Designing a Minibinder Against ArsD: Substitutions and Their Predicted Effects

The target is ArsD, the arsenical resistance operon trans-acting repressor from Lacticaseibacillus manihotivorans; the sequence shown may be one domain of it.

Target sequence: MKIVSCVPPEEKSPDWPLFQLLATNGAIPSVEFEAIVIRDRNDILRIPNAQVRFEAVHDGLDGFPIVLVDGVIKTRGRLLTGAEYEDLIDGLSIQGA

Starting binder sequence: SLEEILADIRNAENALRTFDIALERSREAGASEERLAGIRRVREKVRQIWEDLIRRAIAEANQ

A model of the two together, with the target as the first chain:
């Protein structure tokens, strides 16, 4: 499973530090975490969802942050909470057995 | 491989230490109990993964 958080520059959400912590530690071997901080077009091109890339180009970043799970939009306008991470990880443990 | 399992164990242990630091700093900064509970829930999942990795390493070493 791959979780991608697409964030504007200087993201201020209190949930941002938890994502960054998960993204830098590799603590969950079956889950990859990536942050895309959107500063320019090259960052937009890295987003693994065509609709989200279109929104970033056409509408700007007002609908961000956007979180993608395996390329599918999970949330718009916010990051995942600790409880949402717990639910995703629990789902993998049952299925990954 | 045993080497991959051992690397994952080190990563999980590093993450647990980093979560503990983040919890301490967040509490000192006045974070709500809801936010602290969210961080603790994820930390507990990492600890469970660490336990499973330990069991897998022992099993792999005994083959």
């Amino acid at each position: 499973m791959k979780i991608v958080s697409c964030v504007p520059p200087e993201e201020k959400s209190p949930d941002w530090p938890l994502f960054q912590l998960l993204a830098t530690n590799g603590a969950i071997p079956s889950v990859e975490f990536e942050a895309i901080v959107i500063r320019d077009r090259n960052d937009i091109l890295r987003i693994p969802n065509a609709q989200v890339r279109f929104e970033a180009v056409h509408d700007g970043l007002d609908g961000f942050p956007i979180v993608l799970v395996d390329g599918v939009i999970k949330t718009r306008g916010r990051l995942l909470t600790g409880a949402e991470y717990e639910d995703l990880i629990d789902g993998l443990s049952i299925q990954g057995a | 491989s045993l080497e991959e399992i051992l690397a994952d164990i080190r990563n999980a242990e590093n993450a647990l230490r980093t979560f503990d630091i983040a919890l301490e700093r967040s509490r000192e900064a006045g974070a709500s109990e809801e936010r602290l509970a969210g961080i603790r829930r994820v930390r507990e999942k990492v600890r469970q993964i660490w336990e499973d990795l330990i069991r897998r390493a022992i099993a792999e070493a005994n083959q």

Every structure and every effect described here was computed with a structure prediction model, and none has been confirmed by experiment.

1. The first mutant carried Val46Gln, in the binder's second helix. It was predicted to impair binding. In the parent sequence, here the starting design, Val46 sat against the target's Ala27, a small nonpolar residue. With Gln46 the model gave no clear placement, so no new contact could be read. A likely reason is polarity: an amide group replaced a nonpolar side chain that had a nonpolar partner. The parent sequence was kept.

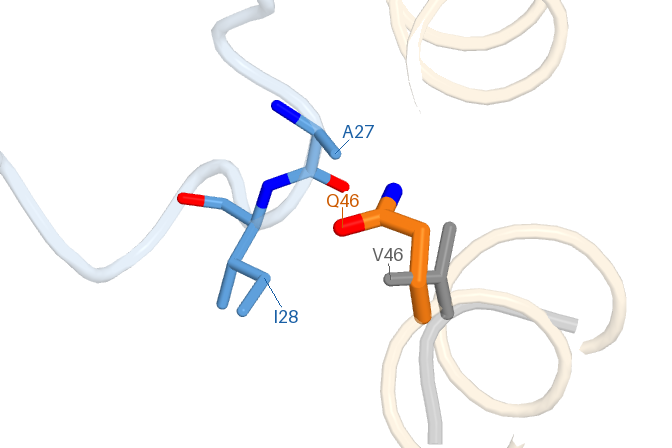
Val46Gln laid onto the earlier design's pose, with the old side chain in gray, the new one in orange, and the target's Ala27 and Ile28 in blue. Only one of the repeated predictions is pictured each time, with dashes for its possible hydrogen bonds; the text goes by what most predictions agree on, which may be fewer bonds.

2. The next mutant combined Asn11Asp and Phe19Leu, both in the binder's first helix. The pair was expected to hurt. Before the change, Asn11 made only slight contact with the target's Asn25 and Gly26, while Phe19 was packed among the target's Leu18, Leu21 and Leu22. Neither new residue was placed with confidence. Losing the aromatic ring from a leucine-rich patch may have contributed, but the two substitutions were never separated, so the blame cannot be assigned. Neither was carried forward.

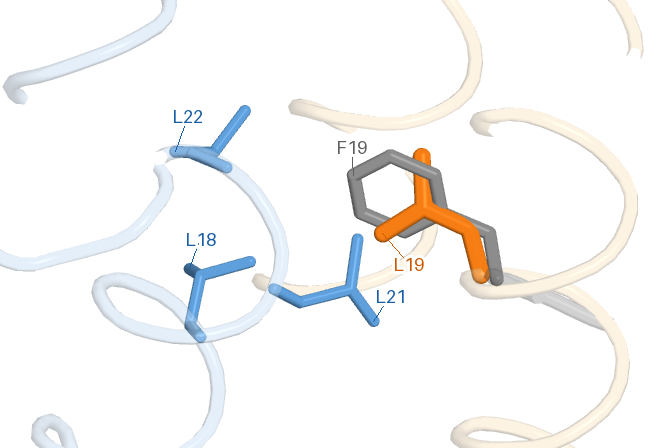
Phe19Leu laid onto the earlier design's pose, with the target's Leu18, Leu21 and Leu22.

3. Asp8Tyr and Phe19Ile were then introduced together, again in the first helix. This mutant was expected to be a weaker binder. Asp8 had rested against the target's Pro29, and Phe19 against the target's Leu18, Leu21 and Leu22; the model offered no reliable position for either replacement. Isoleucine is nonpolar, like phenylalanine, but smaller and without a ring, which may matter beside three leucines. Because Asp8 changed as well, that remains a suggestion. The parent sequence stayed the same.

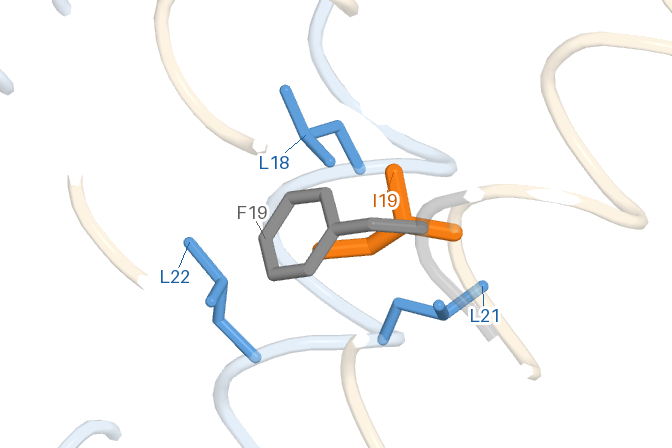
Phe19Ile, with the target's Leu18, Leu21 and Leu22.

4. Thr18Ser, one turn of the first helix after Ala15, was a single substitution. It was predicted to be advantageous. The local contacts hardly changed: Thr18 had lightly touched the target's Leu21 and Asn25, and so did Ser18. The visible difference lay elsewhere, where the binder's Arg35 now formed a salt bridge with the target's Asp15. Serine is smaller than threonine, and that may have eased the fit, though the contacts do not show how. Ser18 was carried forward into a new parent sequence.

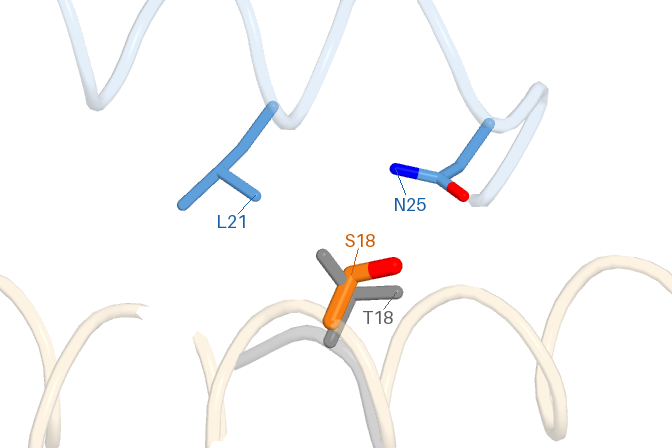
Thr18Ser, with the target's Leu21 and Asn25.

5. The following mutant paired Arg35Trp with Ile49Phe, both in the second helix. The modelled interaction got much weaker. In the parent sequence, Arg35 lay against the target's Pro14 and paired with the acidic Asp15, while Ile49 lay against the target's Ile28. Neither aromatic replacement was confidently placed. Tryptophan cannot replace arginine's positive charge, and both new side chains are bulky; either feature could have played a part, and the pair does not tell which substitution did more. Both were dropped.

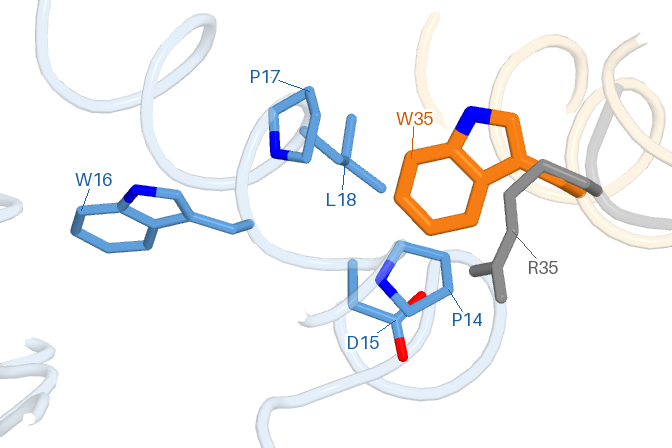
Arg35Trp laid onto the earlier design's pose, with the target's Pro14, Asp15, Trp16, Pro17 and Leu18.

6. Gly38Leu and Ile49Ala were tested together in the second helix. The combination was predicted to be severely damaging. Gly38 had only brushed the target's Gly82, and Ile49 had covered the target's Ile28; the model resolved neither new side chain. One substitution added bulk where there had been none, and the other removed most of a nonpolar side chain. Either could be harmful, and this mutant cannot say which was. The parent sequence was unchanged.

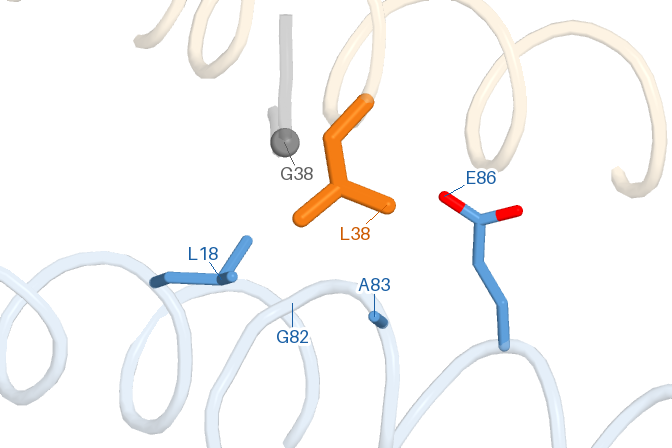
Gly38Leu, with the target's Leu18, Gly82, Ala83 and Glu86.

7. Ala15Ile was made alone, in the first helix. It was predicted to impair binding by a large margin. Ala15 had nestled against the target's Asn25 and Ala27, but Ile15 had no dependable position in the model. The likely problem is size: isoleucine is much larger than alanine, and the added bulk may not fit where a small residue had sat. Ala15 was retained.

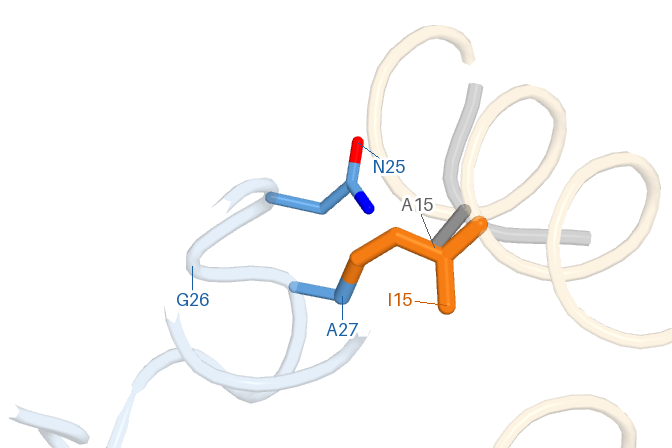
Ala15Ile, with the target's Asn25, Gly26 and Ala27.

8. Asp8Val returned to the start of the first helix, this time as a single substitution. The mutant was expected to be a weaker binder. Asp8 had contacted the target's Pro29, and the contact made by Val8, if any, was left uncertain. Valine removes the negative charge, which may have been useful here, but contact with a proline does not by itself explain why. The parent sequence kept Asp8.

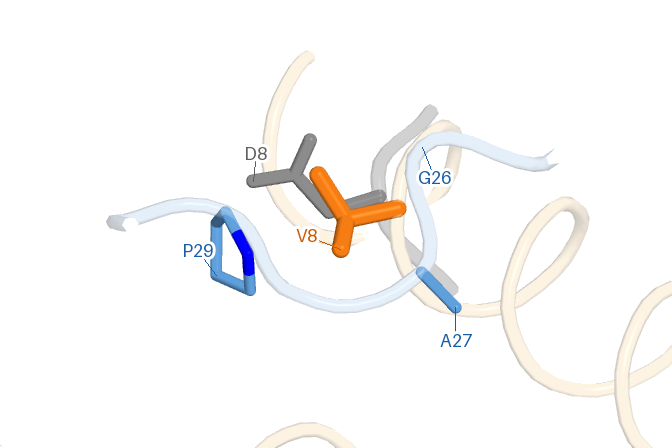
Asp8Val, with the target's Gly26, Ala27 and Pro29.

9. Lys45Arg, in the second helix, exchanged one positively charged residue for another. It was expected to hurt. Lys45 had lain along the target's Glu86 and Ile89 and formed a salt bridge with the target's Asp90. Arg45 was not confidently positioned. Since the charge was preserved, charge alone seems not to be enough; the larger head group of arginine may suit the site less well. Lys45 remained in the parent sequence.

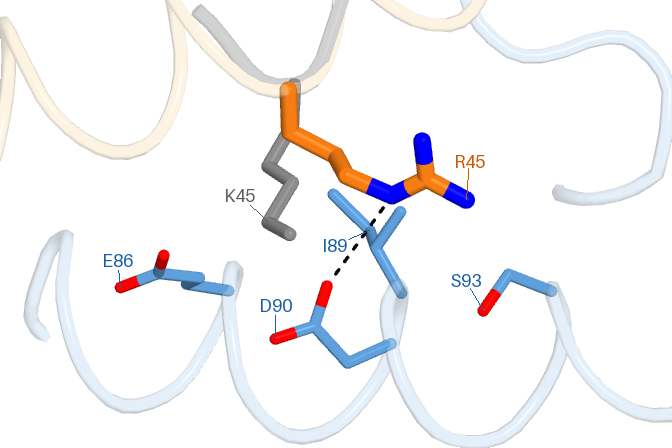
Lys45Arg, with the target's Glu86, Ile89, Asp90 and Ser93.

10. Lys45Tyr changed the same position more drastically. The modelled interaction became far weaker. Lysine's contacts with the target's Glu86 and Ile89, and its salt bridge with Asp90, were replaced by no clearly defined arrangement. Tyrosine carries no positive charge to set against the target's two acidic residues, which plausibly explains the loss. The parent sequence again kept Lys45.

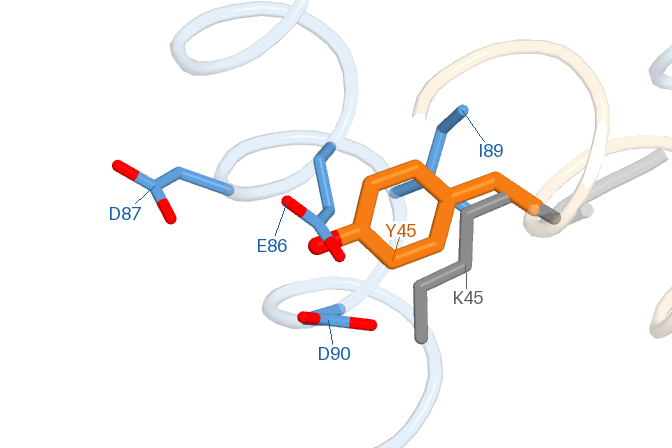
Lys45Tyr laid onto the earlier design's pose, with the target's Glu86, Asp87, Ile89 and Asp90.

11. Ala15Asn placed a modest polar residue in the first helix. It was predicted to be tolerated, with essentially no change in either direction. Asn15 still touched the target's Ala27 but no longer its Asn25, and two neighboring contacts disappeared: the binder's Asp8 with the target's Pro29, and the binder's Ala22 with the target's Leu21. Asparagine is only moderately larger than alanine, which may be why it could be accommodated. With no gain predicted, Ala15 was kept.

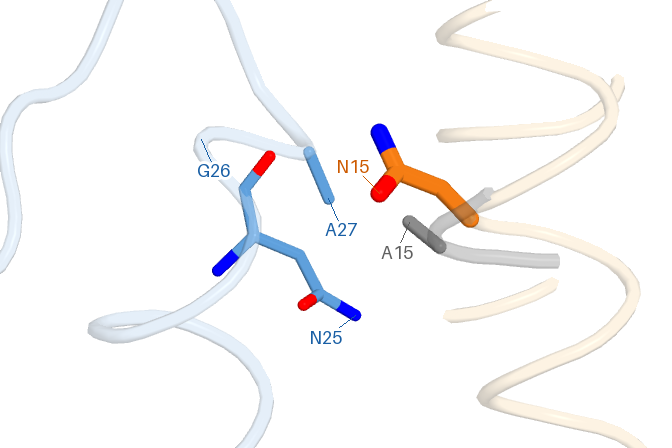
Ala15Asn, with the target's Asn25, Gly26 and Ala27.

12. Asn11Lys, in the first helix, was combined with Leu53Ala, near the end of the second. Together they were predicted to improve binding. Asn11 had made slight contact with the target's Asn25 and Gly26, whereas Lys11 lay firmly against Gly26. Leu53 had only grazed the target's Pro29, and Ala53 made no lasting contact. The binder's Asp8, Ala15 and Ala22 also lost contacts, with the target's Pro29, Ala27 and Leu21 respectively. The longer lysine may have helped by reaching Gly26, but the pair was not separated. Both substitutions joined Ser18 in the new parent sequence.

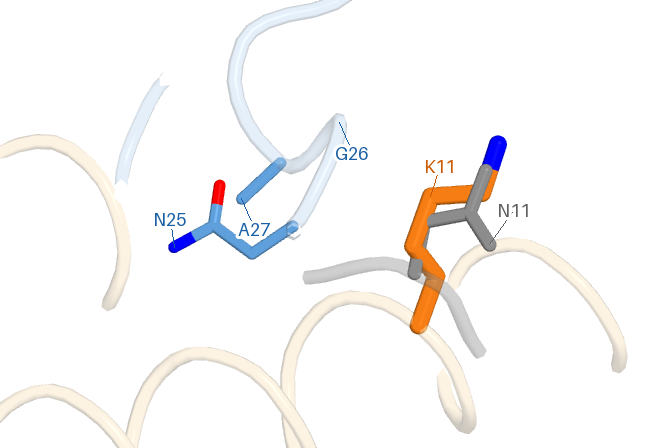
Asn11Lys, with the target's Asn25, Gly26 and Ala27.

13. Ala15Ile was then repeated in this changed background. It was again expected to hurt badly. Ala15 now contacted only the target's Asn25, yet isoleucine still found no convincing place. The same result in two parent sequences strengthens the inference that this position has little room for a bulky side chain. The parent sequence stood.

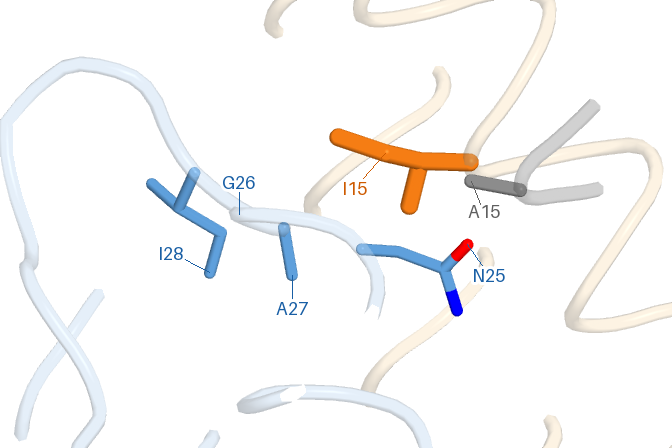
Ala15Ile in the newer parent sequence, with the target's Asn25, Gly26, Ala27 and Ile28.

14. Ala15Leu tried a differently shaped nonpolar residue at the same position. This mutant was expected to be a much weaker binder. Alanine's contact with the target's Asn25 gave way to an unresolved arrangement. Leucine, like isoleucine, is considerably larger than alanine, so size is again the simplest explanation. Ala15 was retained.

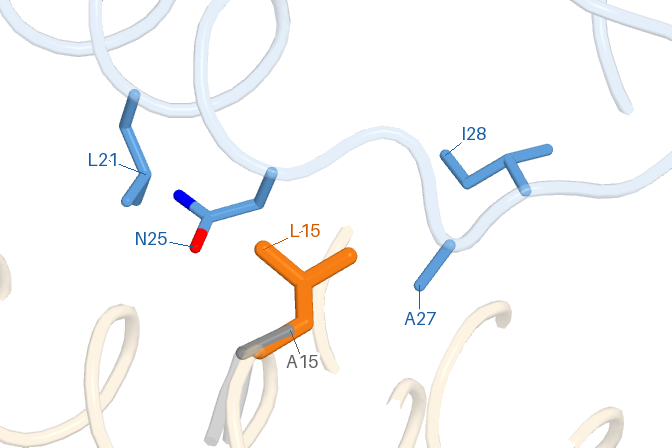
Ala15Leu, with the target's Leu21, Asn25, Ala27 and Ile28.

15. Ala15Tyr brought an aromatic ring to the position. It was predicted to be damaging, though not on the largest scale. Here the model did show contacts: Tyr15 touched the target's Leu21, Asn25 and Ala27. The binder's Ala22 and Arg25 gained contact with the target's Leu21 and Pro17, and the Ser26 side chain hydrogen-bonded to the backbone of the target's Pro14. Against this, the binder's Arg35, Val42 and Val46 lost contacts with the target's Pro14, Leu22 and Ala27. The bulky ring may have gained its own contacts at the expense of the second helix's. The substitution was not kept.

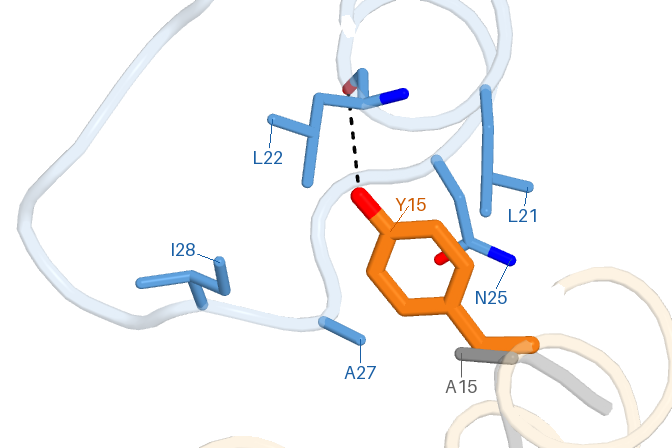
Ala15Tyr, with the target's Leu21, Leu22, Asn25, Ala27 and Ile28.

16. Ile39Gln altered the second helix. It was predicted to be strongly damaging. Ile39 had made only light contact with the target's Leu18 and Gly82, and Gln39 could not be placed reliably. Putting a polar side chain near a leucine is a plausible cause, although such slight contacts do not fully account for so large an effect. The parent sequence kept Ile39.

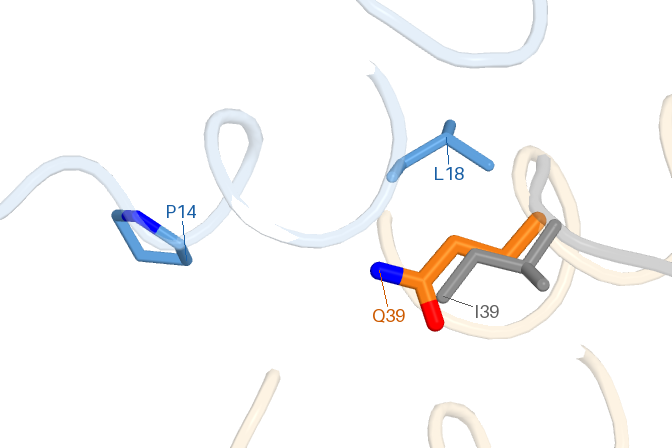
Ile39Gln, with the target's Pro14 and Leu18.

17. Ala15Gln tested a longer polar residue in the first helix. The modelled interaction got much weaker. Alanine's contact with the target's Asn25 was not replaced by any definite one. Glutamine has the same amide group as the tolerated asparagine but a longer chain, so length, more than polarity, may be the difficulty. Ala15 was kept.

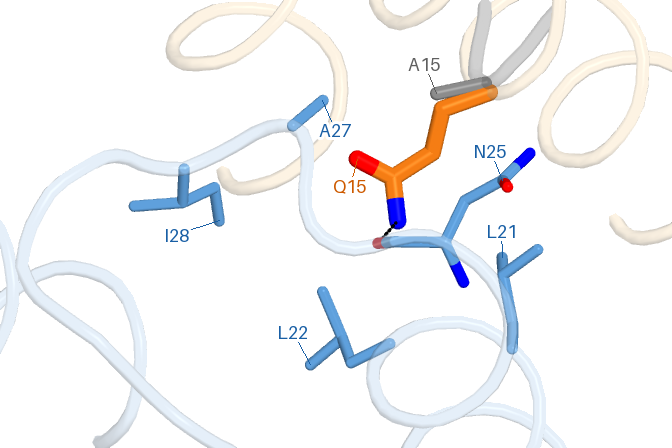
Ala15Gln, with the target's Leu21, Leu22, Asn25, Ala27 and Ile28.

18. Arg35Ser shortened a side chain in the second helix. It was predicted to be highly advantageous. Arg35 had contacted the target's Pro14 and formed a salt bridge with Asp15, while Ser35 only skimmed Asp15. Elsewhere, the binder's Ser18 gained contact with the target's Leu21, and its Ala22 and Arg25 with the target's Pro17; Lys45 lost its contact with Ile89. A smaller residue at 35 may have let the first helix settle better, though the contacts do not prove it. Ser35 was carried forward.

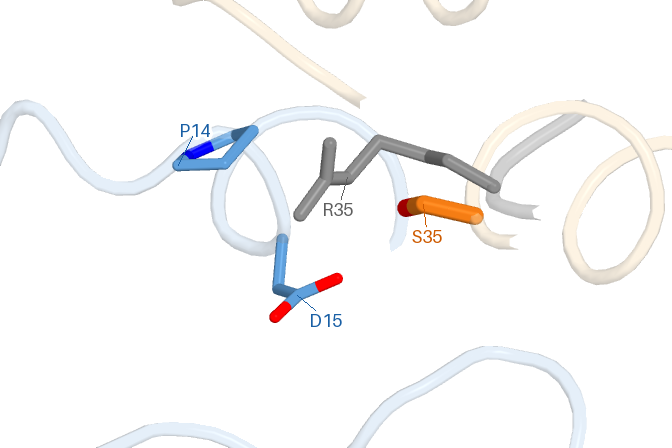
Arg35Ser, with the target's Pro14 and Asp15.

The best design overall was therefore the last mutant, carrying Asn11Lys, Thr18Ser, Arg35Ser and Leu53Ala. It was predicted to be a far stronger binder than the starting design.

Final binder sequence: SLEEILADIRKAENALRSFDIALERSREAGASEESLAGIRRVREKVRQIWEDAIRRAIAEANQ

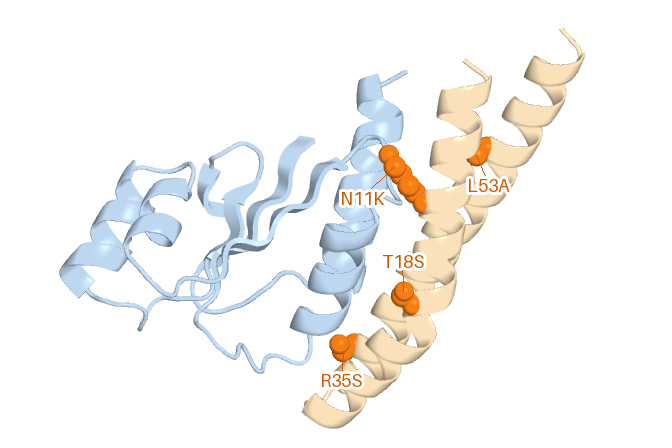
The whole final complex, with the target in pale blue, the binder in pale orange, and the side chains that differ from the start as orange spheres.

What this target wants from a binder, as far as the predictions go, is two helices with a nonpolar core and well-placed charges at one edge. In the core, the binder's Phe19, Ile39 and Val42 meet the target's Leu18, with Phe19 also reaching Leu21 and Val42 reaching Leu22 and Gly82. Val46 covers Ala27, and Ile49 covers Ile28. The predictions favor keeping these nonpolar: glutamine was unfavorable at both 39 and 46. Smaller replacements for Phe19, and both alternatives at Ile49, appeared only in losing pairs, so those lessons are less certain. Val42 was never varied.

Position 15 favors a small residue. Alanine served best, asparagine was tolerated, and isoleucine, leucine, glutamine and tyrosine were all unfavorable. Small serines are favored at 18 and 35, even though the one at 35 gave up a salt bridge. Gly38 is probably best left alone, but leucine was tested there only alongside another change.

At the acidic edge, Lys45 pairs with the target's Asp90 and lies against Glu86. Lysine was preferred to both arginine and tyrosine, so the fit seems to matter as well as the charge. Nearby, the binder's Arg41 forms a salt bridge with Glu86, though it was never tested. Asp8 is better kept than changed to valine. Lys11, which contacts Gly26, is promising, but its benefit cannot be separated from that of Ala53.

The things to avoid are bulk at position 15, polar side chains in the nonpolar core, and the assumption that a visible salt bridge must be worth keeping.